# Substitutions in an antibody against ribosomal protein uS19

The surface covered by this antibody Fv was a patchwork of short helices, strands and loops on bacterial uS19, a protein of the small ribosomal subunit. Every structure and outcome described here was computed, and none was measured.

Target: MNGTGQKKPIKTWARRADIQPEFVGHTFAVHNGSQFIPVFITENMVGHKLGEFSPTKKFRIHGGKLAKTEEK

Starting antibody: VH: QVKLVESGGGVVQPGRSLRLSCEASGFTSSSGGLHWVRQAPGKGLEWVAVIYFKGGNKYYADSVKGRFTISRDNSKNTVFMQMDSLRAEDTAVYYCHREEYRSGRIFDYWGQGTLVTVSS VL: DIQMTQSPSTLSASVGDRVTITCRASQFINDLLAWYQQKPGKAPKLLIYKASRLHSGVPSRFSGSGSETHFTLTISSLQPDDVATYYCQESKSPPSTFGQGTKVEIK

Here is the predicted structure of the unmutated complex.
Amino acid sequence: MNGTGQKKPIKTWARRADIQPEFVGHTFAVHNGSQFIPVFITENMVGHKLGEFSPTKKFRIHGGKLAKTEEK
Amino acid sequence: QVKLVESGGGVVQPGRSLRLSCEASGFTSSSGGLHWVRQAPGKGLEWVAVIYFKGGNKYYADSVKGRFTISRDNSKNTVFMQMDSLRAEDTAVYYCHREEYRSGRIFDYWGQGTLVTVSS
Amino acid sequence: DIQMTQSPSTLSASVGDRVTITCRASQFINDLLAWYQQKPGKAPKLLIYKASRLHSGVPSRFSGSGSETHFTLTISSLQPDDVATYYCQESKSPPSTFGQGTKVEIK
């Protein structure tokens, strides 16, 4: 956790871990059941669970509806 | 008392350099980052750069990448932004901005802003 | 990069009116959206964080809603003190992005 200047993602399976303030500015490679998804931690992520940003399914249905309404 | 104070703004010709400072006092946490946000006269807010204190990662908006460098002194009380090859479109009020998460609450801090004018 | 589309650009309303401002993100940002108020000559002031959480000291007539890609800021009863420009900001990953702003005026 105290990796000053460290840029490599920290691999983890701890999807239920609460994102702590000390995590901000680090990248975690969070396992989603099949692969590690890189997650850069920003200030507003504090209080969320790591797994919330490494989903097991892709967001396609919302993106399709939104893309259709926002396309010009 | 938590406080952010910008300094180093001024009037310069295109192609010249300025160094902005953001002096932070009263912070008890070393987590998070310090952001620069600018606002051209009569325009909206534009995020410019960040340095994260843990890990030391630095990120820049595309509009300033390669010309601006964010850094922090060893005391960690002051963040700098070196602005090289300044252009007229860099004219703006520059704010330093920090959010601190403490005891389940978010605290939002802005400096007063420092004006940079790039003009011939 | 994530693009934020904020609407309307300008809004005129009467004191007491319900005012709604929207932001749309070009991709999923979970609830990682903030709303700021800015008055002329002043630094921005945080109103709402994590899409819907009211920042300390902000009047309860302000509220935020939405998630994923569609977000709204609502002022339930517009007051003269609410004349300002409002910005949304996403902070999912750097570079962060502000909406272009909504100027709110009293008729």

Residues are numbered sequentially along each chain, and those marked heavy or light belong to the antibody. Each mutant was made from the best design so far and compared with it.

## 1. Heavy p.Glu99Pro

Heavy Glu99 lay in CDR-H3 of the starting design, whose placement on the target was too uncertain to assign contacts. With proline there, predicted binding was stronger, and the substitution was kept. Pro99 packed against target Glu43, so removing a negative charge near that carboxylate probably helped.

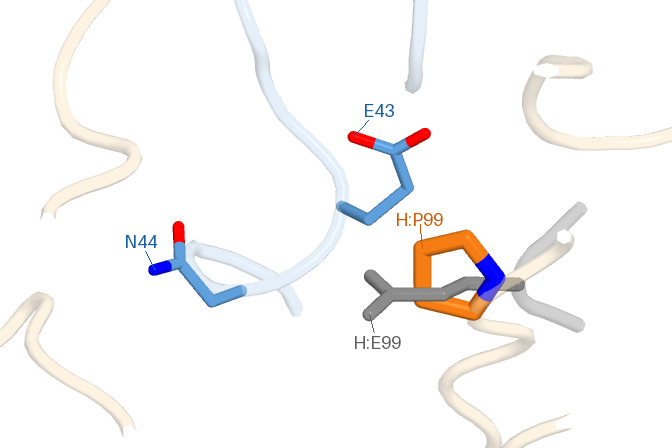
Heavy p.Glu99Pro beside target Glu43 and Asn44, with the old side chain gray, the new one orange and target residues blue. In every panel, a dashed line is a polar contact in that particular model; the discussion ignores those that don't recur across predictions.

## 2. Heavy p.Asn57Lys

In CDR-H2, heavy Asn57 formed a hydrogen bond to the backbone of target Gly25. The lysine mutant scored below the best design so far and was discarded. It could not be placed reliably on the target; a long, charged side chain may have suited this spot less well than a compact amide.

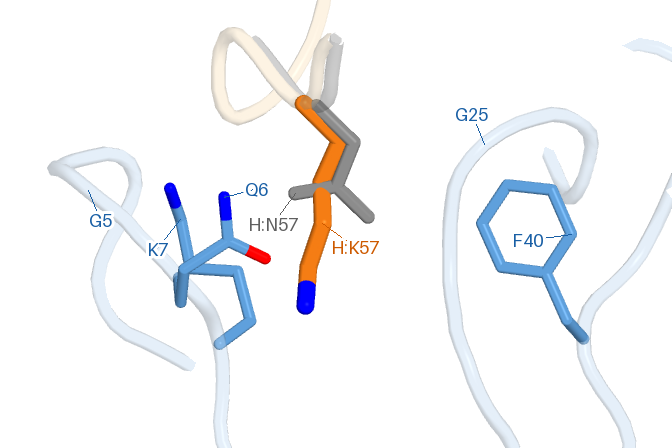
Heavy p.Asn57Lys overlaid on the earlier pose, near target Lys7, Gly25 and Phe40.

## 3. Light p.Asn30Arg

Light Asn30, in CDR-L1, rested against target Phe53. Arginine left predicted binding essentially unchanged and was not adopted. It retained that contact and added packing and a salt bridge with target Glu52, but the cost of stripping water from both charges may have offset their attraction.

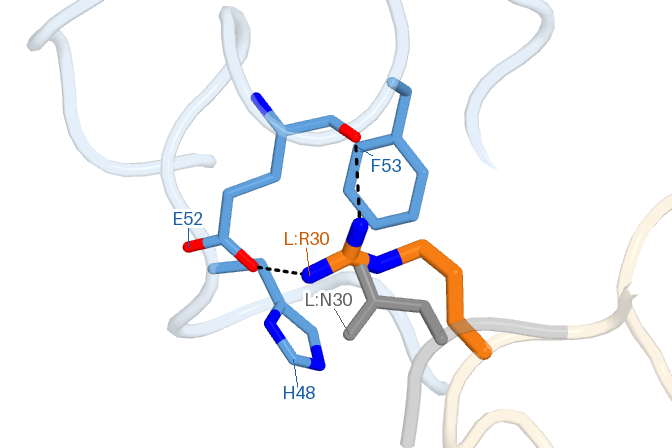
Light p.Asn30Arg with target His48, Glu52 and Phe53.

## 4. Heavy p.Tyr52Lys + light p.Lys50Thr

Heavy Tyr52, in CDR-H2, lay across target Val24, Gly25, Phe40 and Glu43, while light Lys50, in CDR-L2, hydrogen-bonded to the backbone of target Val46. Predicted binding of the double mutant was much weaker, and neither substitution was kept. No dependable pose emerged. Losing the ring's packing or the lysine's hydrogen bond could each have mattered, and this mutant could not separate them.

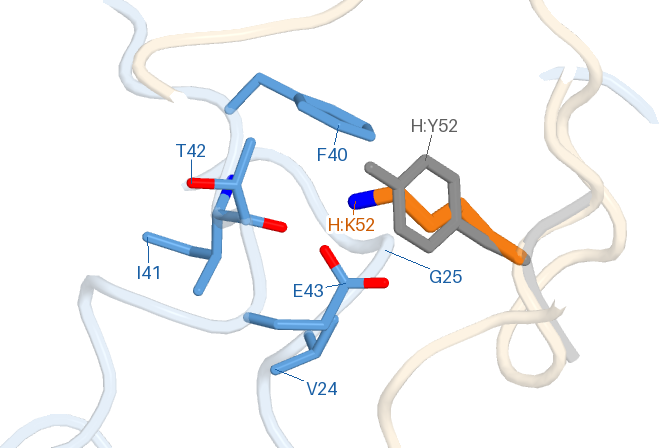
Heavy p.Tyr52Lys overlaid on the earlier pose, among target Val24, Gly25, Phe40 and Glu43.

## 5. Heavy p.Pro99Leu

Heavy Pro99 sat against target Glu43. The leucine mutant scored about level with it, so proline stayed. Leucine touched the same glutamate; elsewhere, light Ser91 gained a hydrogen bond to target Asn44 and heavy Ser31 left target Pro21. The tie suggested that proline's earlier benefit came from replacing the acid with a nonpolar residue, more than from its rigidity.

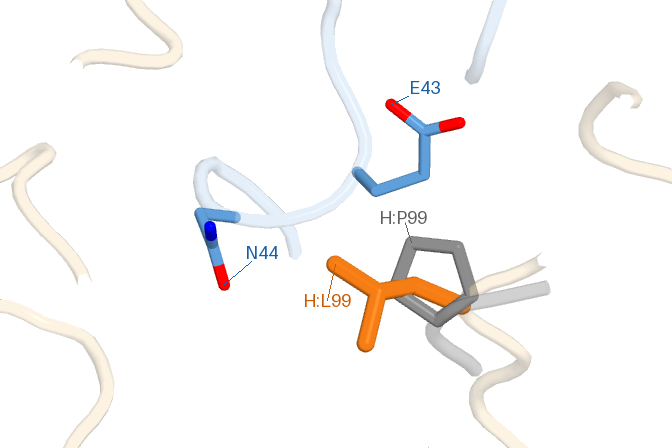
Heavy p.Pro99Leu next to target Glu43 and Asn44.

## 6. Heavy p.His35Arg

Heavy His35, in CDR-H1, made a hydrogen bond to target Glu43. Arginine weakened predicted binding and was rejected. The model settled on no clear arrangement of the complex. Although arginine can pair with glutamate, it may have been too long for a position that usually lies at the floor of an antibody's binding site.

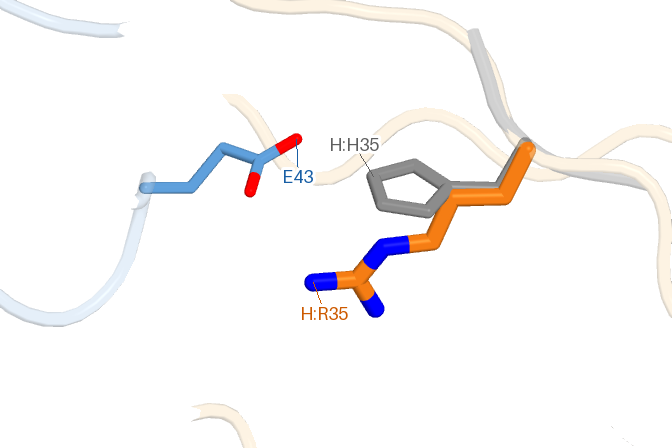
Heavy p.His35Arg overlaid on the earlier pose, with target Glu43.

## 7. Heavy p.Gly33His

Nearby in CDR-H1, heavy Gly33 only grazed target Glu43. The histidine mutant scored below the best design so far, and glycine remained. Its placement was uncertain, but a ring added where there had been no side chain could have crowded the glutamate.

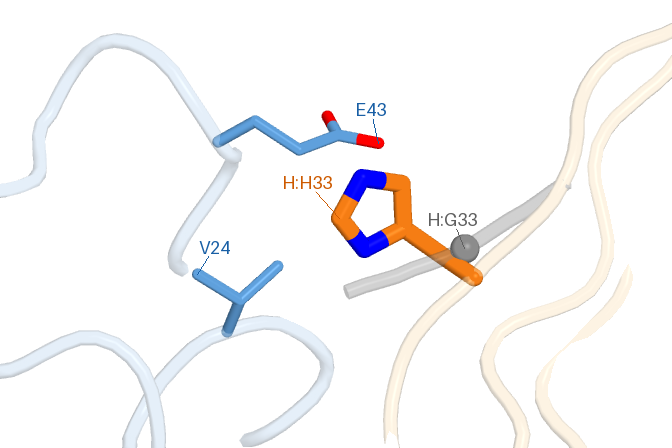
Heavy p.Gly33His overlaid on the earlier pose, near target Val24 and Glu43.

## 8. Heavy p.His35Phe

This substitution put phenylalanine in place of heavy His35, the hydrogen-bond partner of target Glu43. Predicted binding was weaker, so histidine was retained. Phe35 scarcely reached the glutamate. Heavy Tyr101 lost its packing on target Glu43 and Asn44, and heavy Ser31 on target Pro21, although light Lys50 and Ser91 gained contacts with Asn44. Together with the arginine result, this suggested a need for both compact size and hydrogen-bonding ability.

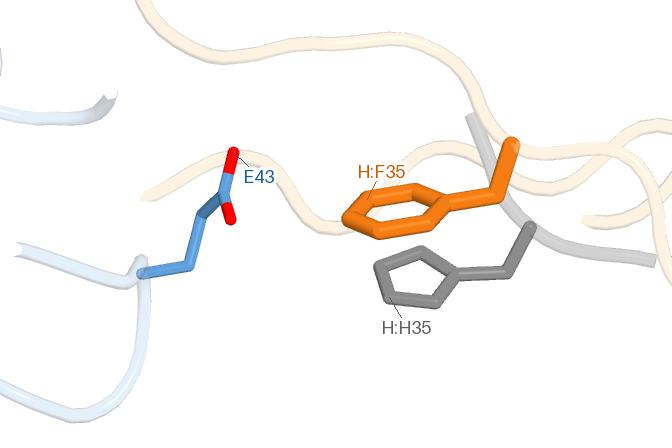
Heavy p.His35Phe beside target Glu43.

## 9. Heavy p.Asn57Lys + light p.Ser93Thr

Heavy Asn57 bonded to the backbone of target Gly25, and light Ser93, in CDR-L3, brushed target Thr42. The double mutant scored far below the best design so far and was dropped. It had no trustworthy pose. Because the fall exceeded that with Lys57 alone, threonine's extra methyl group may have added a penalty, though it was never tested by itself.

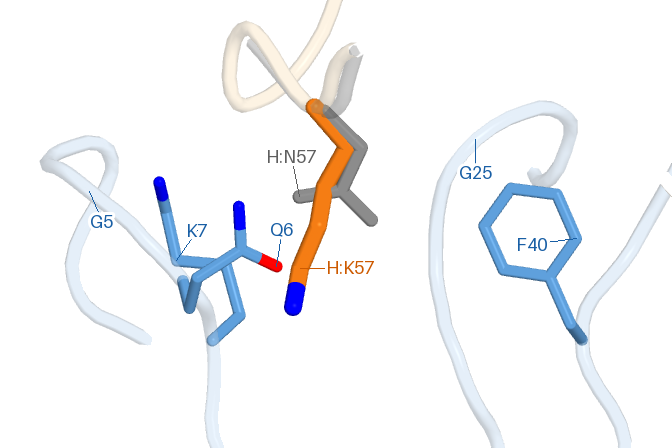
Heavy p.Asn57Lys overlaid on the earlier pose, with target Lys7, Gly25 and Phe40.

## 10. Light p.Phe28Trp

Light Phe28, in CDR-L1, had no persistent contact with the target. Tryptophan strengthened predicted binding and was carried forward alongside heavy Pro99. Its larger ring system reached target Phe53 and Ile61, probably burying nonpolar surface that phenylalanine had missed. Meanwhile, heavy Asn57 exchanged its hydrogen bond to target Gly25 for packing on target Phe40, so that bond appeared dispensable.

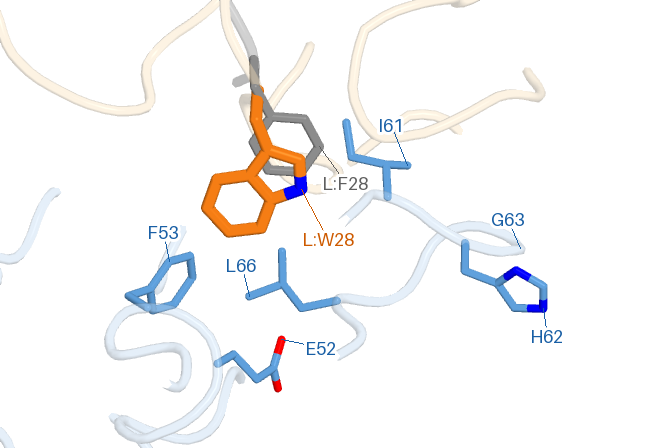
Light p.Phe28Trp with target Glu52, Phe53, Ile61 and Leu66.

## 11. Heavy p.Tyr52Lys

Heavy Tyr52 still covered target Val24, Gly25, Phe40 and Glu43, and now also hydrogen-bonded to Glu43. With lysine as the only change, predicted binding was far weaker, and tyrosine stayed. The complex could no longer be modelled with confidence. A flexible, charged chain was presumably a poor replacement for a flat ring on this largely nonpolar patch. This substitution alone could thus have explained the result of mutant 4.

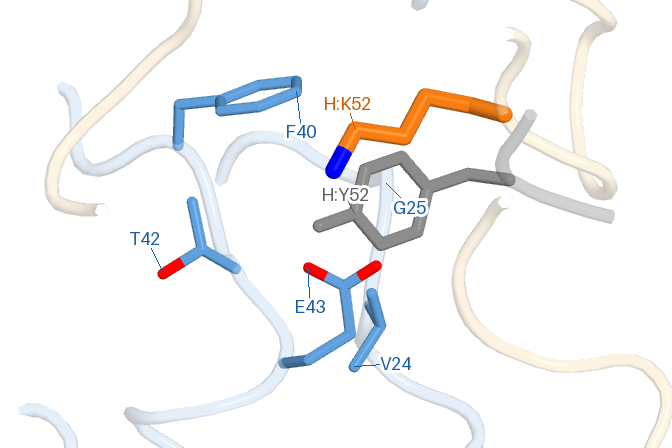
Heavy p.Tyr52Lys among target Val24, Gly25, Phe40, Thr42 and Glu43.

## 12. Heavy p.Tyr101Ile

From CDR-H3, heavy Tyr101 packed against target Glu43, Asn44 and Val46. Isoleucine made little difference to predicted binding and was not taken up. It gave up Glu43 but held the other two contacts, suggesting that nonpolar bulk was sufficient here without an aromatic ring.

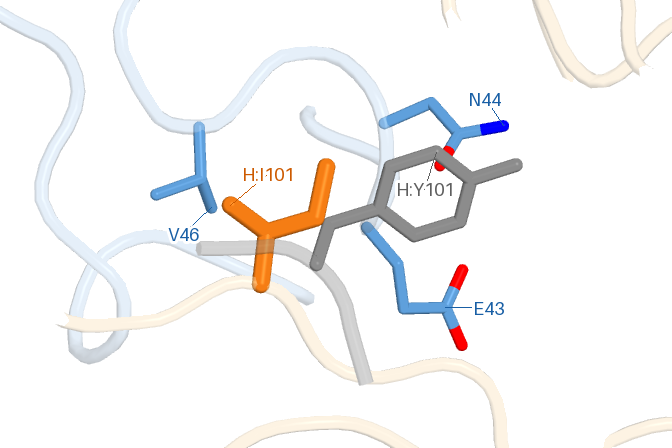
Heavy p.Tyr101Ile with target Glu43, Asn44 and Val46.

## 13. Light p.Lys92Tyr

Light Lys92, in CDR-L3, made only glancing contact with target Phe40, Thr42 and Met45. The tyrosine mutant scored on a par with the best design so far, which was retained. Tyr92 packed on target Met45 and Phe53, and heavy Asn57 recovered its bond to target Gly25. The contacts did not explain why these additions brought no gain.

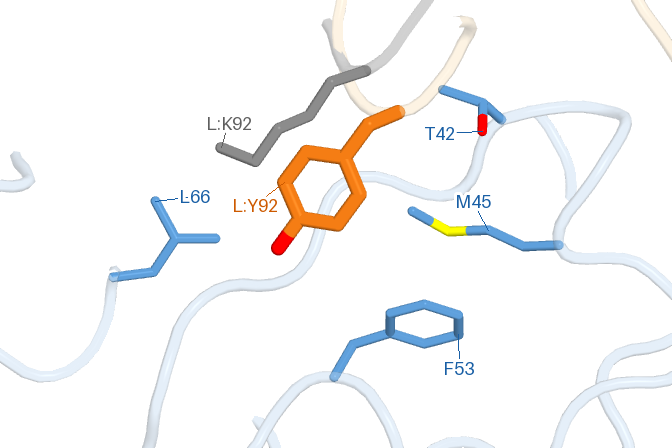
Light p.Lys92Tyr near target Thr42, Met45, Phe53 and Leu66.

## 14. Heavy p.Gly55Glu + light p.Asn30His

Heavy Gly55, in CDR-H2, lightly touched target Gly25 and His26. Light Asn30 packed on target Phe53 and by now hydrogen-bonded to target Glu52. The double mutant scored above the best design so far, and both substitutions were kept.

Heavy Glu55 packed against target Lys7 and His26, forming a salt bridge with the first and a hydrogen bond with the second. Light His30 preserved the asparagine's contacts and added packing on Glu52. Elsewhere, heavy Tyr52 lost hold of target Glu43, heavy Lys54 shifted from target His26 to Glu22, heavy Asn57 bonded to target Gly25, and light Ser93 met target Phe40. Charge pairing and closer packing were both plausible contributors, but neither substitution was tested alone.

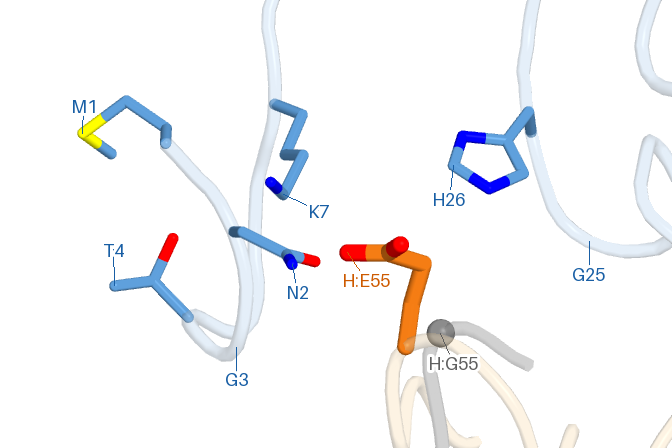
Heavy p.Gly55Glu with target Lys7, Gly25 and His26.

## 15. Heavy p.Gly33Tyr

Heavy Gly33 now hydrogen-bonded through its backbone to target Glu43. Predicted binding was weaker with tyrosine, which was set aside. The ring packed on target Val24 and Glu43, but the backbone bond disappeared. Heavy Ser31, Lys54 and Asn57 lost contacts, while heavy Tyr52, heavy Lys54 and light Lys92 formed new ones. As with histidine, added bulk probably disturbed the close approach that glycine allowed.

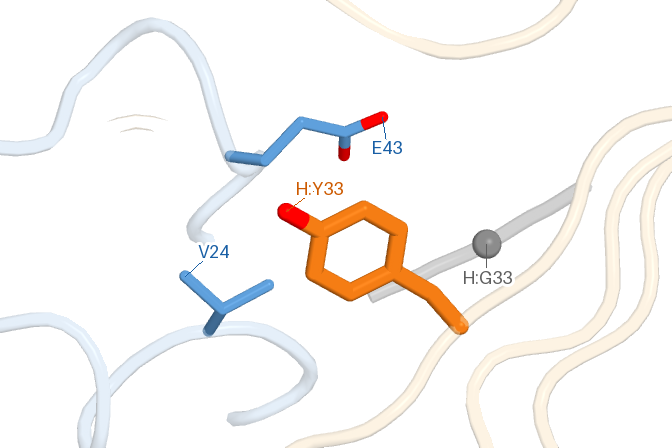
Heavy p.Gly33Tyr beside target Val24 and Glu43.

## The resulting design

Mutant 14 was the best overall, carrying heavy p.Gly55Glu + p.Glu99Pro and light p.Phe28Trp + p.Asn30His. It scored far above the starting antibody, although confidence in its modelled interface was only moderate.

Final antibody: VH: QVKLVESGGGVVQPGRSLRLSCEASGFTSSSGGLHWVRQAPGKGLEWVAVIYFKEGNKYYADSVKGRFTISRDNSKNTVFMQMDSLRAEDTAVYYCHRPEYRSGRIFDYWGQGTLVTVSS VL: DIQMTQSPSTLSASVGDRVTITCRASQWIHDLLAWYQQKPGKAPKLLIYKASRLHSGVPSRFSGSGSETHFTLTISSLQPDDVATYYCQESKSPPSTFGQGTKVEIK

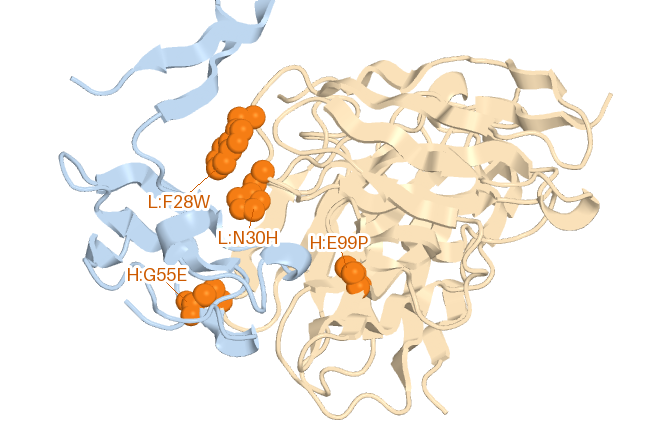
The final complex, with the target pale blue, the antibody pale orange and the side chains that differ from the start as orange spheres.

## What this target wants from a binder

The predictions favored a close fit around target Glu43: glycine at heavy 33, hydrogen-bonding histidine at heavy 35, and a nonpolar residue, proline or leucine, at heavy 99. They also favored aromatic cover of two patches, with heavy Tyr52 on target Val24, Gly25 and Phe40, and light Trp28 on target Phe53 and, in the final model, Pro55. Heavy Glu55, facing target Lys7 and His26, and light His30, facing target Glu52 and Phe53, were supported as a pair. Heavy 101 accepted tyrosine or isoleucine.

The choices to avoid, by these predictions, were glutamate at heavy 99, rings at heavy 33, arginine or phenylalanine at heavy 35, and lysine at heavy 52 or 57. Extra contacts alone, as with light Arg30 or Tyr92, did not guarantee stronger predicted binding.